# A nanobody against a DUF2267 domain-containing protein

Target, a DUF2267 domain-containing protein from Alphaproteobacteria: MPMPWTYRHASKEWRAILDDLKDRMDLVSDNSAYTAMDGVLQVFRRRLTAQQGLDFASVLPSVPRAVFVADWRLAQPPMPFEDRGALVQEVKKIRQHHNLTPDNAIEATAWSLRRYIDRNDFERVLSRLPEGSVAFWHVDVTDPAEIARRIF

Starting nanobody: QVQLVESGGGLAKPGGSLRLSCVATGTISRILIRGWYRQAPGKDRELVAEILALNLTRYADSVKGRFTISRDDAKNAVYLQMSDLKSEDTAVYYCNILQLVRIGDSMEVHIYWGQGTRVTVSS

In silico complex, binder last:
């Protein structure tokens, strides 16, 4: 019985995302890259209401989308955005005894994920989210093709 | 290894209702996506509904407003409440889960399917 194309695509996409994360973060293990990305997603979702989080998740690839909403507790009011340095320190605190999270964790996660997201959809959703959301996912690249959506 | 067992299928008349259940057993890791798919004779398996955390759901256009997916984490169960059934809903219904599994230094996606439960809608 053939597998639905959605699940074969999701597995290949997840592998590619992990490889891009490891490359950009200069990490060697899937777990370290995954843990850093998960921390970045947790820090970002703390700034969102439930509806804003669902809107953001809707443009993510399948596996990161599911990770983004997993274990999210909604009882807390949204936190304000802070400067990039403070946000990176918050990411590092998510899993302190595994302090392999690099200083570029937010940039690397944005770099990796943007390569698997429709640019117009992503920018439209970010523009409707709280101030600071666009800056959070900003990536400085010399060549815009570097973060162009990949084809599988 | 994870096993999924569906139940609740059967014969229904148009306009009727059925409730499908799926229970997961075995080595349960981090389940990211729970879903129901269906396969009509001569057709490919298609998504019916899926549910993530925070009850984030997606439905096929053909079932919106008629079907509801839900979950019970204490029982490792996922349900599909089917209402206003139509002959076009006749199919074998499969539940599935997508897990994220750590194996050594790797973080893999593992997908499991049930054996299916048949739903027949006929006058």
């Amino acid at each position: 019985m053939p597998m639905p194309w959605t699940y074969r695509h999701a597995s290949k996409e997840w592998r590619a995302i992990l490889d891009d994360l490891k490359d950009r973060m200069d990490l060697v293990s899937d777990n370290s890259a995954y843990t850093a990305m998960d921390g970045v997603l947790q820090v970002f979702r703390r700034r969102l209401t439930a509806q804003q989080g669902l809107d953001f998740a809707s443009v993510l690839p399948s596996v990161p989308r599911a990770v983004f909403v997993a274990d999210w507790r909604l009882a807390q009011p949204p936190m304000p955005f802070e400067d990039r340095g403070a946000l990176v320190q918050e990411v590092k605190k998510i899993r302190q005894h595994h302090n392999l999270t690099p200083d570029n964790a937010i940039e690397a996660t944005a770099w990796s994920l943007r390569r698997y997201i429709d640019r117009n959809d992503f920018e439209r959703v970010l523009s409707r989210l709280p101030e600071g959301s666009v800056a959070f996912w900003h990536v400085d690249v010399t060549d815009p093709a570097e973060i162009a959506r990949r084809i599988f | 290894q994870v096993q999924l067992v569906e139940s609740g299928g059967g014969l229904a008349k148009p306009g009727g209702s059925l409730r499908l259940s799926c229970v997961a057993t075995g080595t349960i890791s981090r389940i990211l996506i729970r879903g129901w798919y269906r396969q009509a004779p001569g057709k490919d398996r298609e998504l019916v509904a899926e549910i993530l955390a925070l009850n984030l759901t997606r439905y096929a256009d053909s079932v919106k407003g008629r079907f509801t997916i839900s979950r019970d984490d204490a029982k490792n169960a996922v349900y599909l409440q089917m209402s206003d059934l139509k002959s076009e809903d006749t199919a074998v219904y499969y539940c599935n889960i997508l897990q994220l599994v750590r194996i050594g230094d790797s973080m893999e996606v593992h997908i499991y399917w049930g054996q299916g439960t048949r739903v027949t809608v006929s006058s």

The site is mostly helical. The binder's CDR1 meets target Y34, A66 and D71, while CDR2 lies against target L54 and the stretch from R65 to W72. CDR3 reaches across target Y7, W14 and V63 to S29, D30 and N31. Numbering is sequential along each chain and follows no antibody scheme.

All structures and binding effects here are computed, and would need experiments to confirm them. Each step makes a substitution in the template, the best design so far, and is compared with it.

## The CDR2 tip near target W72

Step 1 makes L54F in the binder, where leucine rests against target V69 and W72. The variant is predicted to bind better and becomes the template. Phenylalanine gives up V69, keeps W72 and reaches target A50, L54 and L74. The larger ring probably fills this hydrophobic pocket more completely.

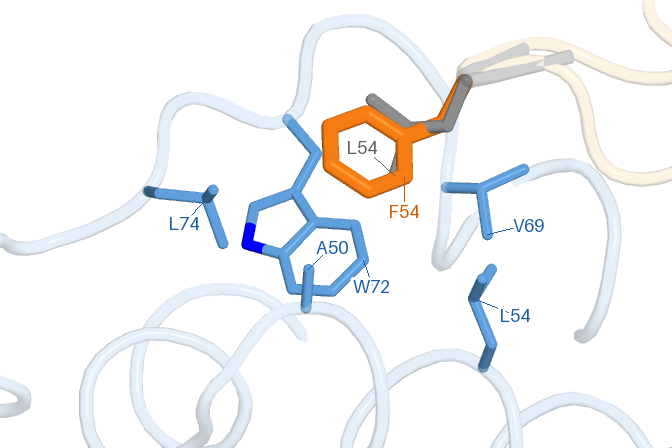
L54F, with the old side chain in gray, the new one in orange, and target A50, L54, V69, W72 and L74 in blue. The close-ups each come from a single predicted structure, whose polar contacts are dashed; some don't hold up in repeat predictions, and the text doesn't count them.

Step 2, F54G, removes the ring from among target A50, L54, W72 and L74. Predicted binding is reduced. Glycine only grazes target V69, and binder A53 shifts from target V69 to A70. An emptied pocket is the likely cost, perhaps along with a looser loop.

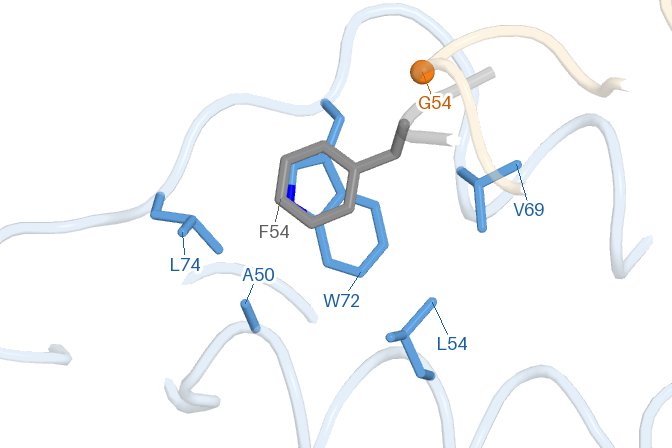
F54G beside target A50, L54, V69, W72 and L74.

Step 3, F54Y, adds a hydroxyl to the ring in that same pocket. This is predicted to impair binding, so F54 stays. Tyrosine contacts target V69 and W72 and hydrogen-bonds to the W72 backbone, but loses target A50, L54 and L74. Satisfying the hydroxyl seems to draw the ring away from its nonpolar partners.

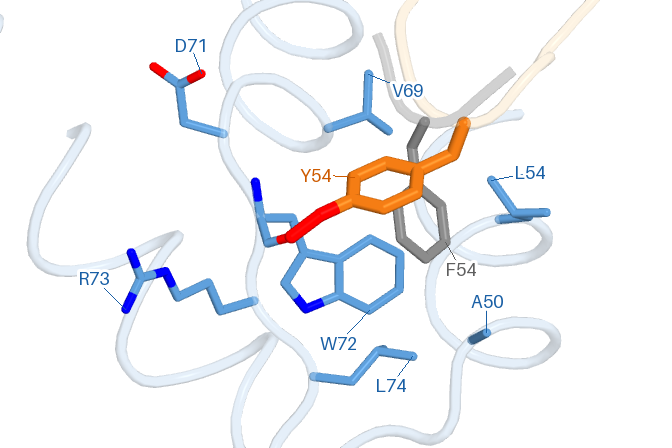
F54Y with target A50, L54, V69 and the segment from D71 to L74.

## CDR3 along target W14 and N31

Step 4 is V109Y, at a valine that sits against target W14 and V63. The variant is predicted to bind far worse and is dropped. It cannot be placed reliably on the target, so its contacts are unknown. A plausible reading is that tyrosine is too bulky for the space valine occupies.

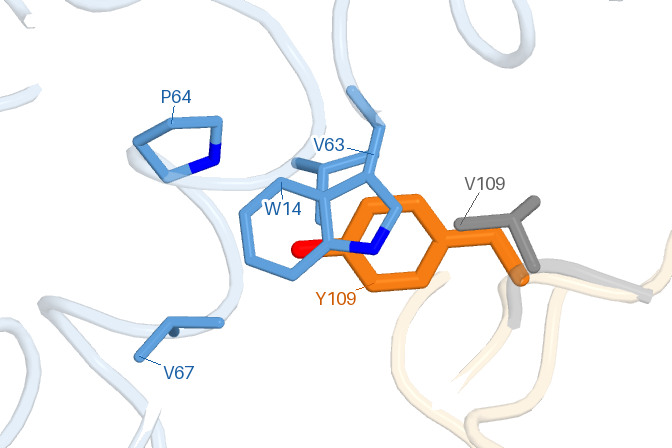
V109Y laid onto the template's pose, with target W14, V63, P64 and V67.

Step 5, R102L, replaces an arginine that lies against target N31. Predicted binding is improved, and L102 joins F54 in the template. Leucine keeps the N31 contact, while binder D105 loses its backbone hydrogen bond to that residue. The contacts do not explain the gain, though a compact, uncharged side chain may cost less to hold against this surface.

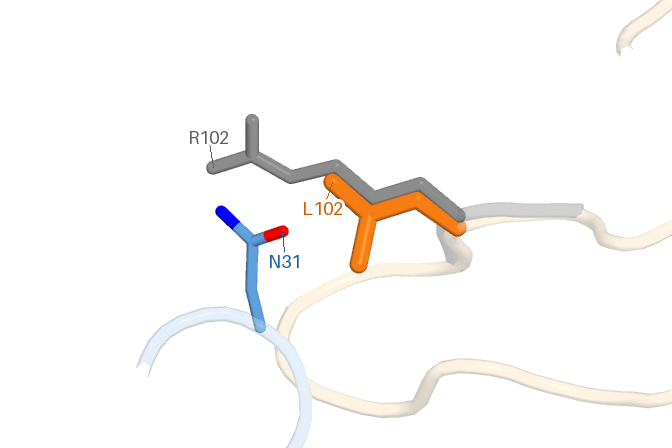
R102L next to target N31.

Step 6 makes M107W. The methionine touches target D30, N31 and Y34, and its backbone hydrogen-bonds to target W14 and D30. The variant is predicted to bind worse, and M107 remains. Tryptophan preserves those contacts and adds a hydrogen bond to N31, but binder R30 loses its bond to target Y34, and binder D105 trades its backbone pairing with target D30 for other bonds to S29 and D30. These adjustments may outweigh what the ring adds.

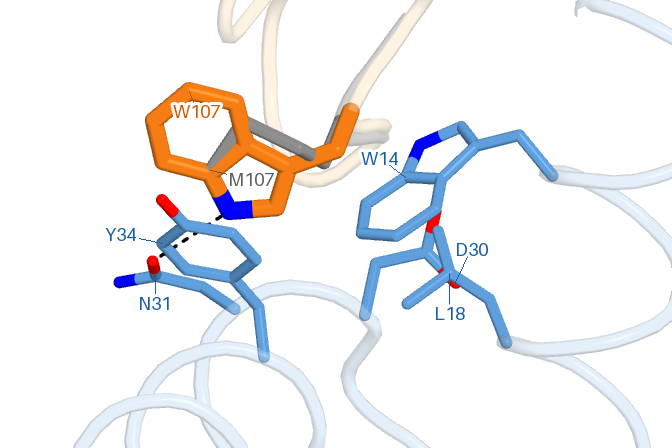
M107W among target W14, L18, D30, N31 and Y34.

## CDR2 and CDR1 over target A66

Step 7, L52Y, changes a leucine that covers target R65, A66 and V69. Predicted binding is about the same, so the template keeps leucine. Tyrosine retains V69, exchanges R65 and A66 for target L54, and forms a backbone hydrogen bond with target D71. Gains and losses appear to cancel.

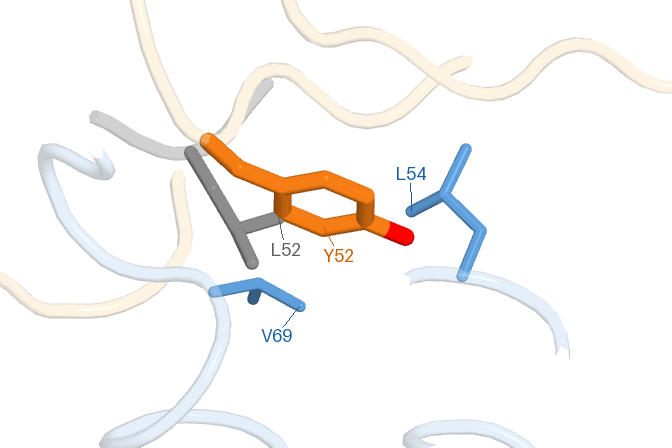
L52Y with target L54 and V69, the earlier binder laid onto the new pose.

Step 8 is L32I, at a CDR1 leucine in contact with target A66. The substitution is predicted to impair binding and is not kept. Isoleucine touches A66 too, so the contacts offer no explanation. Branching close to the backbone may suit this loop poorly.

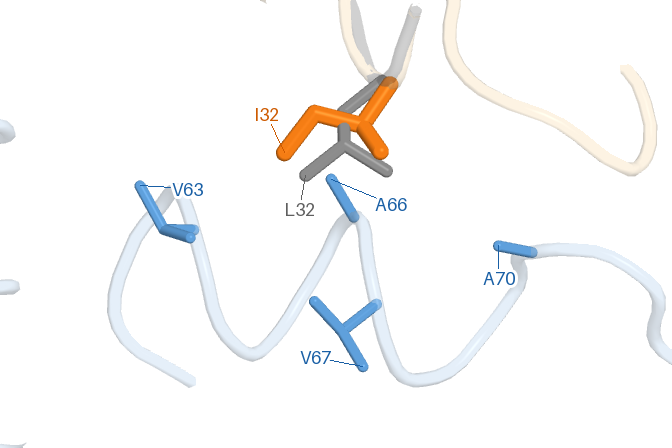
L32I facing target V63, A66, V67 and A70.

Step 9, L32N, puts a polar amide in place of the same leucine on target A66. This variant is predicted to bind better, making the template L32N/L54F/R102L. Asparagine itself hardly reaches A66, but binder I31 now meets target A66 and V67, and binder I33 meets target Y7. Binder Y94 loses target M1, and binder N96 and W113 lose Y7. The benefit may be indirect, with asparagine letting its neighbors settle in a way that neither leucine nor isoleucine allows.

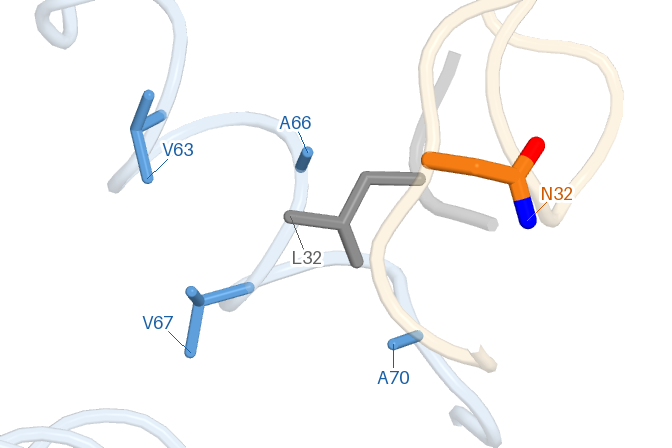
L32N facing target V63, A66, V67 and A70.

## The flanks at target D30 and L54

Step 10 repeats M107W on the new template, where methionine lies against target D30 and Y34 and bonds through its backbone to W14 and D30. Predicted binding is essentially unchanged, and methionine stays. Tryptophan contacts target W14, N31 and Y34 and hydrogen-bonds to N31, but loses the backbone bond to D30. Binder R30 keeps its bond to target Y34 this time, which may be why the penalty of step 6 is absent.

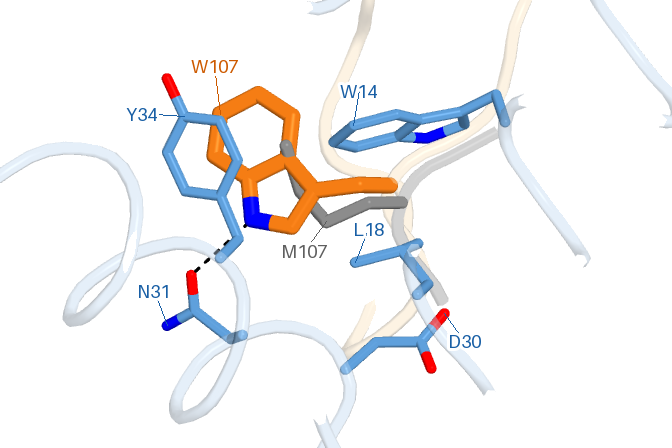
M107W in the template carrying N32, with target W14, L18, D30, N31 and Y34.

Step 11, L56G, removes a CDR2 side chain that leans on target L54 and R65. Predicted binding is reduced, so L56 is retained. Glycine is left with only a glancing contact to target L54. The leucine probably supplies useful nonpolar cover beside the pocket, and glycine may also make the loop more flexible.

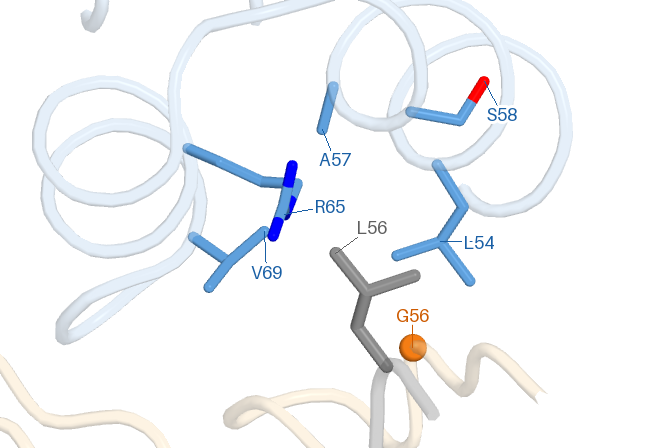
L56G near target L54, A57, S58, R65 and V69.

Step 12 makes S106A, at a serine that only brushes target D30. There is no appreciable change in predicted binding, and the template stands. Alanine is just as marginal a contact, suggesting that the hydroxyl contributes little.

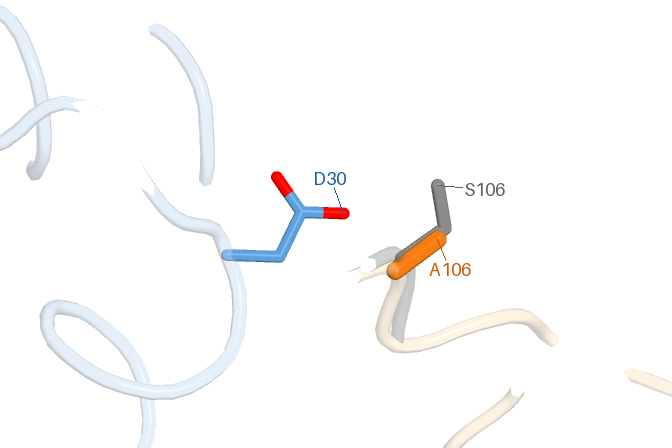
S106A beside target D30.

## CDR1 and CDR3 around target Y34

Step 13, I31N, replaces the isoleucine lying on target A66 and V67. The variant is predicted to bind about equally well and is not adopted. The new asparagine keeps V67, loses A66, and both touches and hydrogen-bonds to target Y34. Binder R30 also gains a salt bridge to target D38. The polar gains may simply offset the lost nonpolar contact and the cost of shedding water.

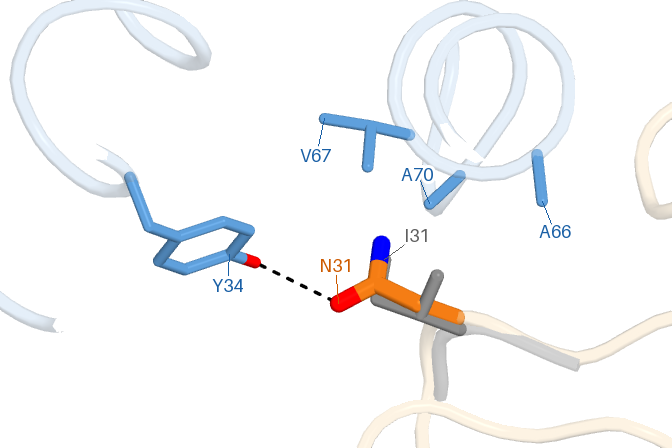
Binder I31N with target Y34, A66, V67 and A70.

Step 14 is L102Y, at the leucine against target N31. It is predicted to impair binding, and leucine stays. Tyrosine keeps that contact and adds a hydrogen bond to N31, yet across the interface binder F54 loses target A50 and L54. The ring may shift the whole binder slightly. Together with the arginine result, this suggests a preference for a moderate, nonpolar side chain.

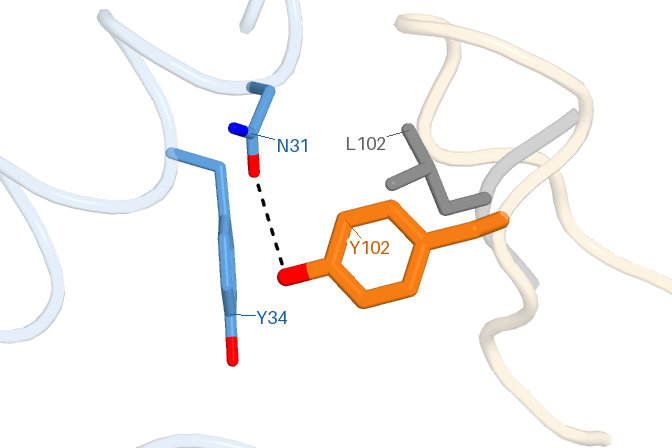
L102Y with target N31 and Y34.

## The surfaces at target R65 and S29

Step 15, L52F, returns to the leucine over target R65, A66 and V69. Predicted binding holds level, and the template is unaltered. Phenylalanine keeps R65 and A66 but loses V69. As with tyrosine, a ring seems to fit here without adding useful contact overall.

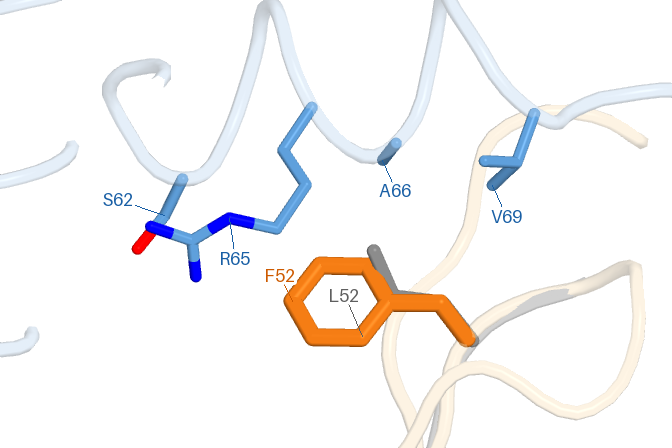
L52F over target S62, R65, A66 and V69.

Step 16, D105E, lengthens an acidic CDR3 side chain that touches target S29. The variant is predicted to bind much as before and is set aside. Glutamate exchanges the S29 contact for a backbone-to-backbone hydrogen bond with target D30, so its extra length appears to go unused.

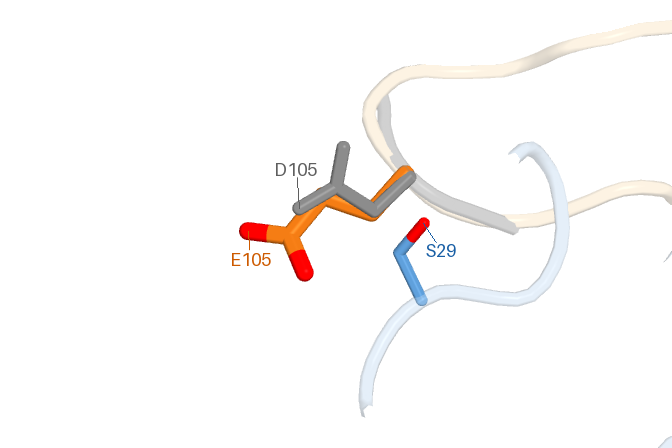
D105E next to target S29.

Step 17, D105G, removes that same side chain from beside target S29. Predicted binding is again about unchanged, and D105 stays. Glycine only skims target D30, while binder R30 gains a salt bridge to target D38 and a contact with A70. Taken with step 16, this suggests that the side chain at 105 matters little, although the R30 contacts could mask a small loss.

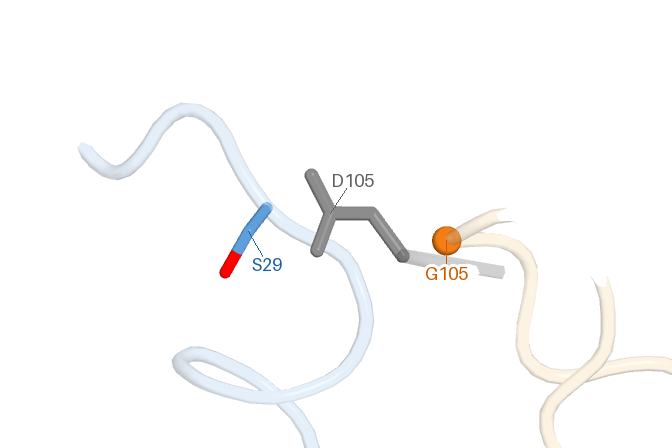
D105G next to target S29.

Step 18 makes L56F, where leucine contacts target L54 and R65. The variant is predicted to bind neither better nor worse, so leucine is kept. Phenylalanine holds those contacts and extends to target A57 and S58. Given the glycine result, the position seems to need nonpolar bulk, of which leucine already provides enough.

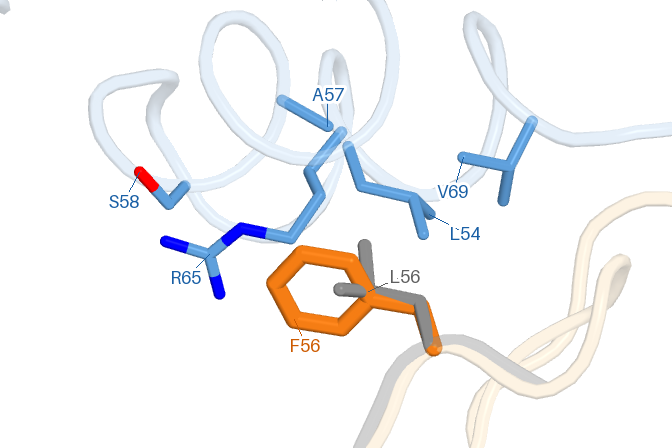
L56F near target L54, A57, S58, R65 and V69.

## The whole interface

The best design is L32N/L54F/R102L, which is predicted to bind far better than the starting nanobody and has a confidently modelled interface.

Final sequence: QVQLVESGGGLAKPGGSLRLSCVATGTISRINIRGWYRQAPGKDRELVAEILAFNLTRYADSVKGRFTISRDDAKNAVYLQMSDLKSEDTAVYYCNILQLVLIGDSMEVHIYWGQGTRVTVSS

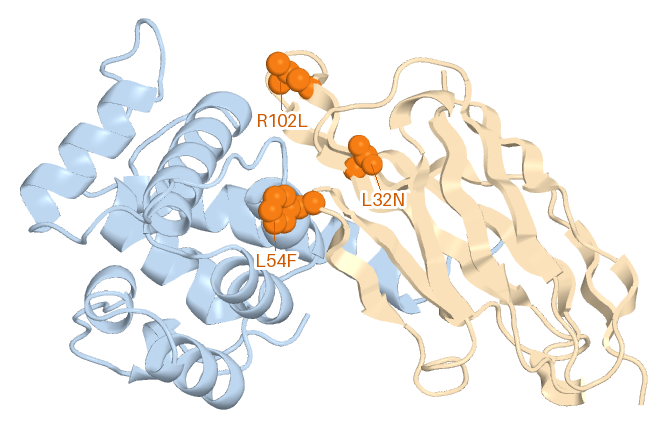
The final complex, with the target in pale blue, the binder in pale orange and the side chains of L32N/L54F/R102L as orange spheres.

The predictions favor a hydrophobic CDR2. Binder position 54 does best with phenylalanine in the pocket formed by target A50, L54, W72 and L74, supported by leucine or phenylalanine at binder position 56. Position 52 accepts leucine, phenylalanine or tyrosine. In CDR1 they favor asparagine at 32, with binder I31 and I33 making the contact to target A66.

In CDR3 the favored residues are leucine at 102 against target N31, valine at 109 against target W14, and methionine at 107, where tryptophan is at best neutral. Binder positions 105 and 106 tolerate the changes tried. The modelled salt bridges from binder R30 to target D71 and from binder E50 to target R65 remain untested by substitution, as do the binder residues clustered around target Y7.

The predictions argue most strongly against tyrosine at binder position 109, and also against glycine at 54 or 56, tyrosine at 54 or 102, and isoleucine at 32. On this surface they favor a side chain that fits its space over one that merely adds a hydrogen bond.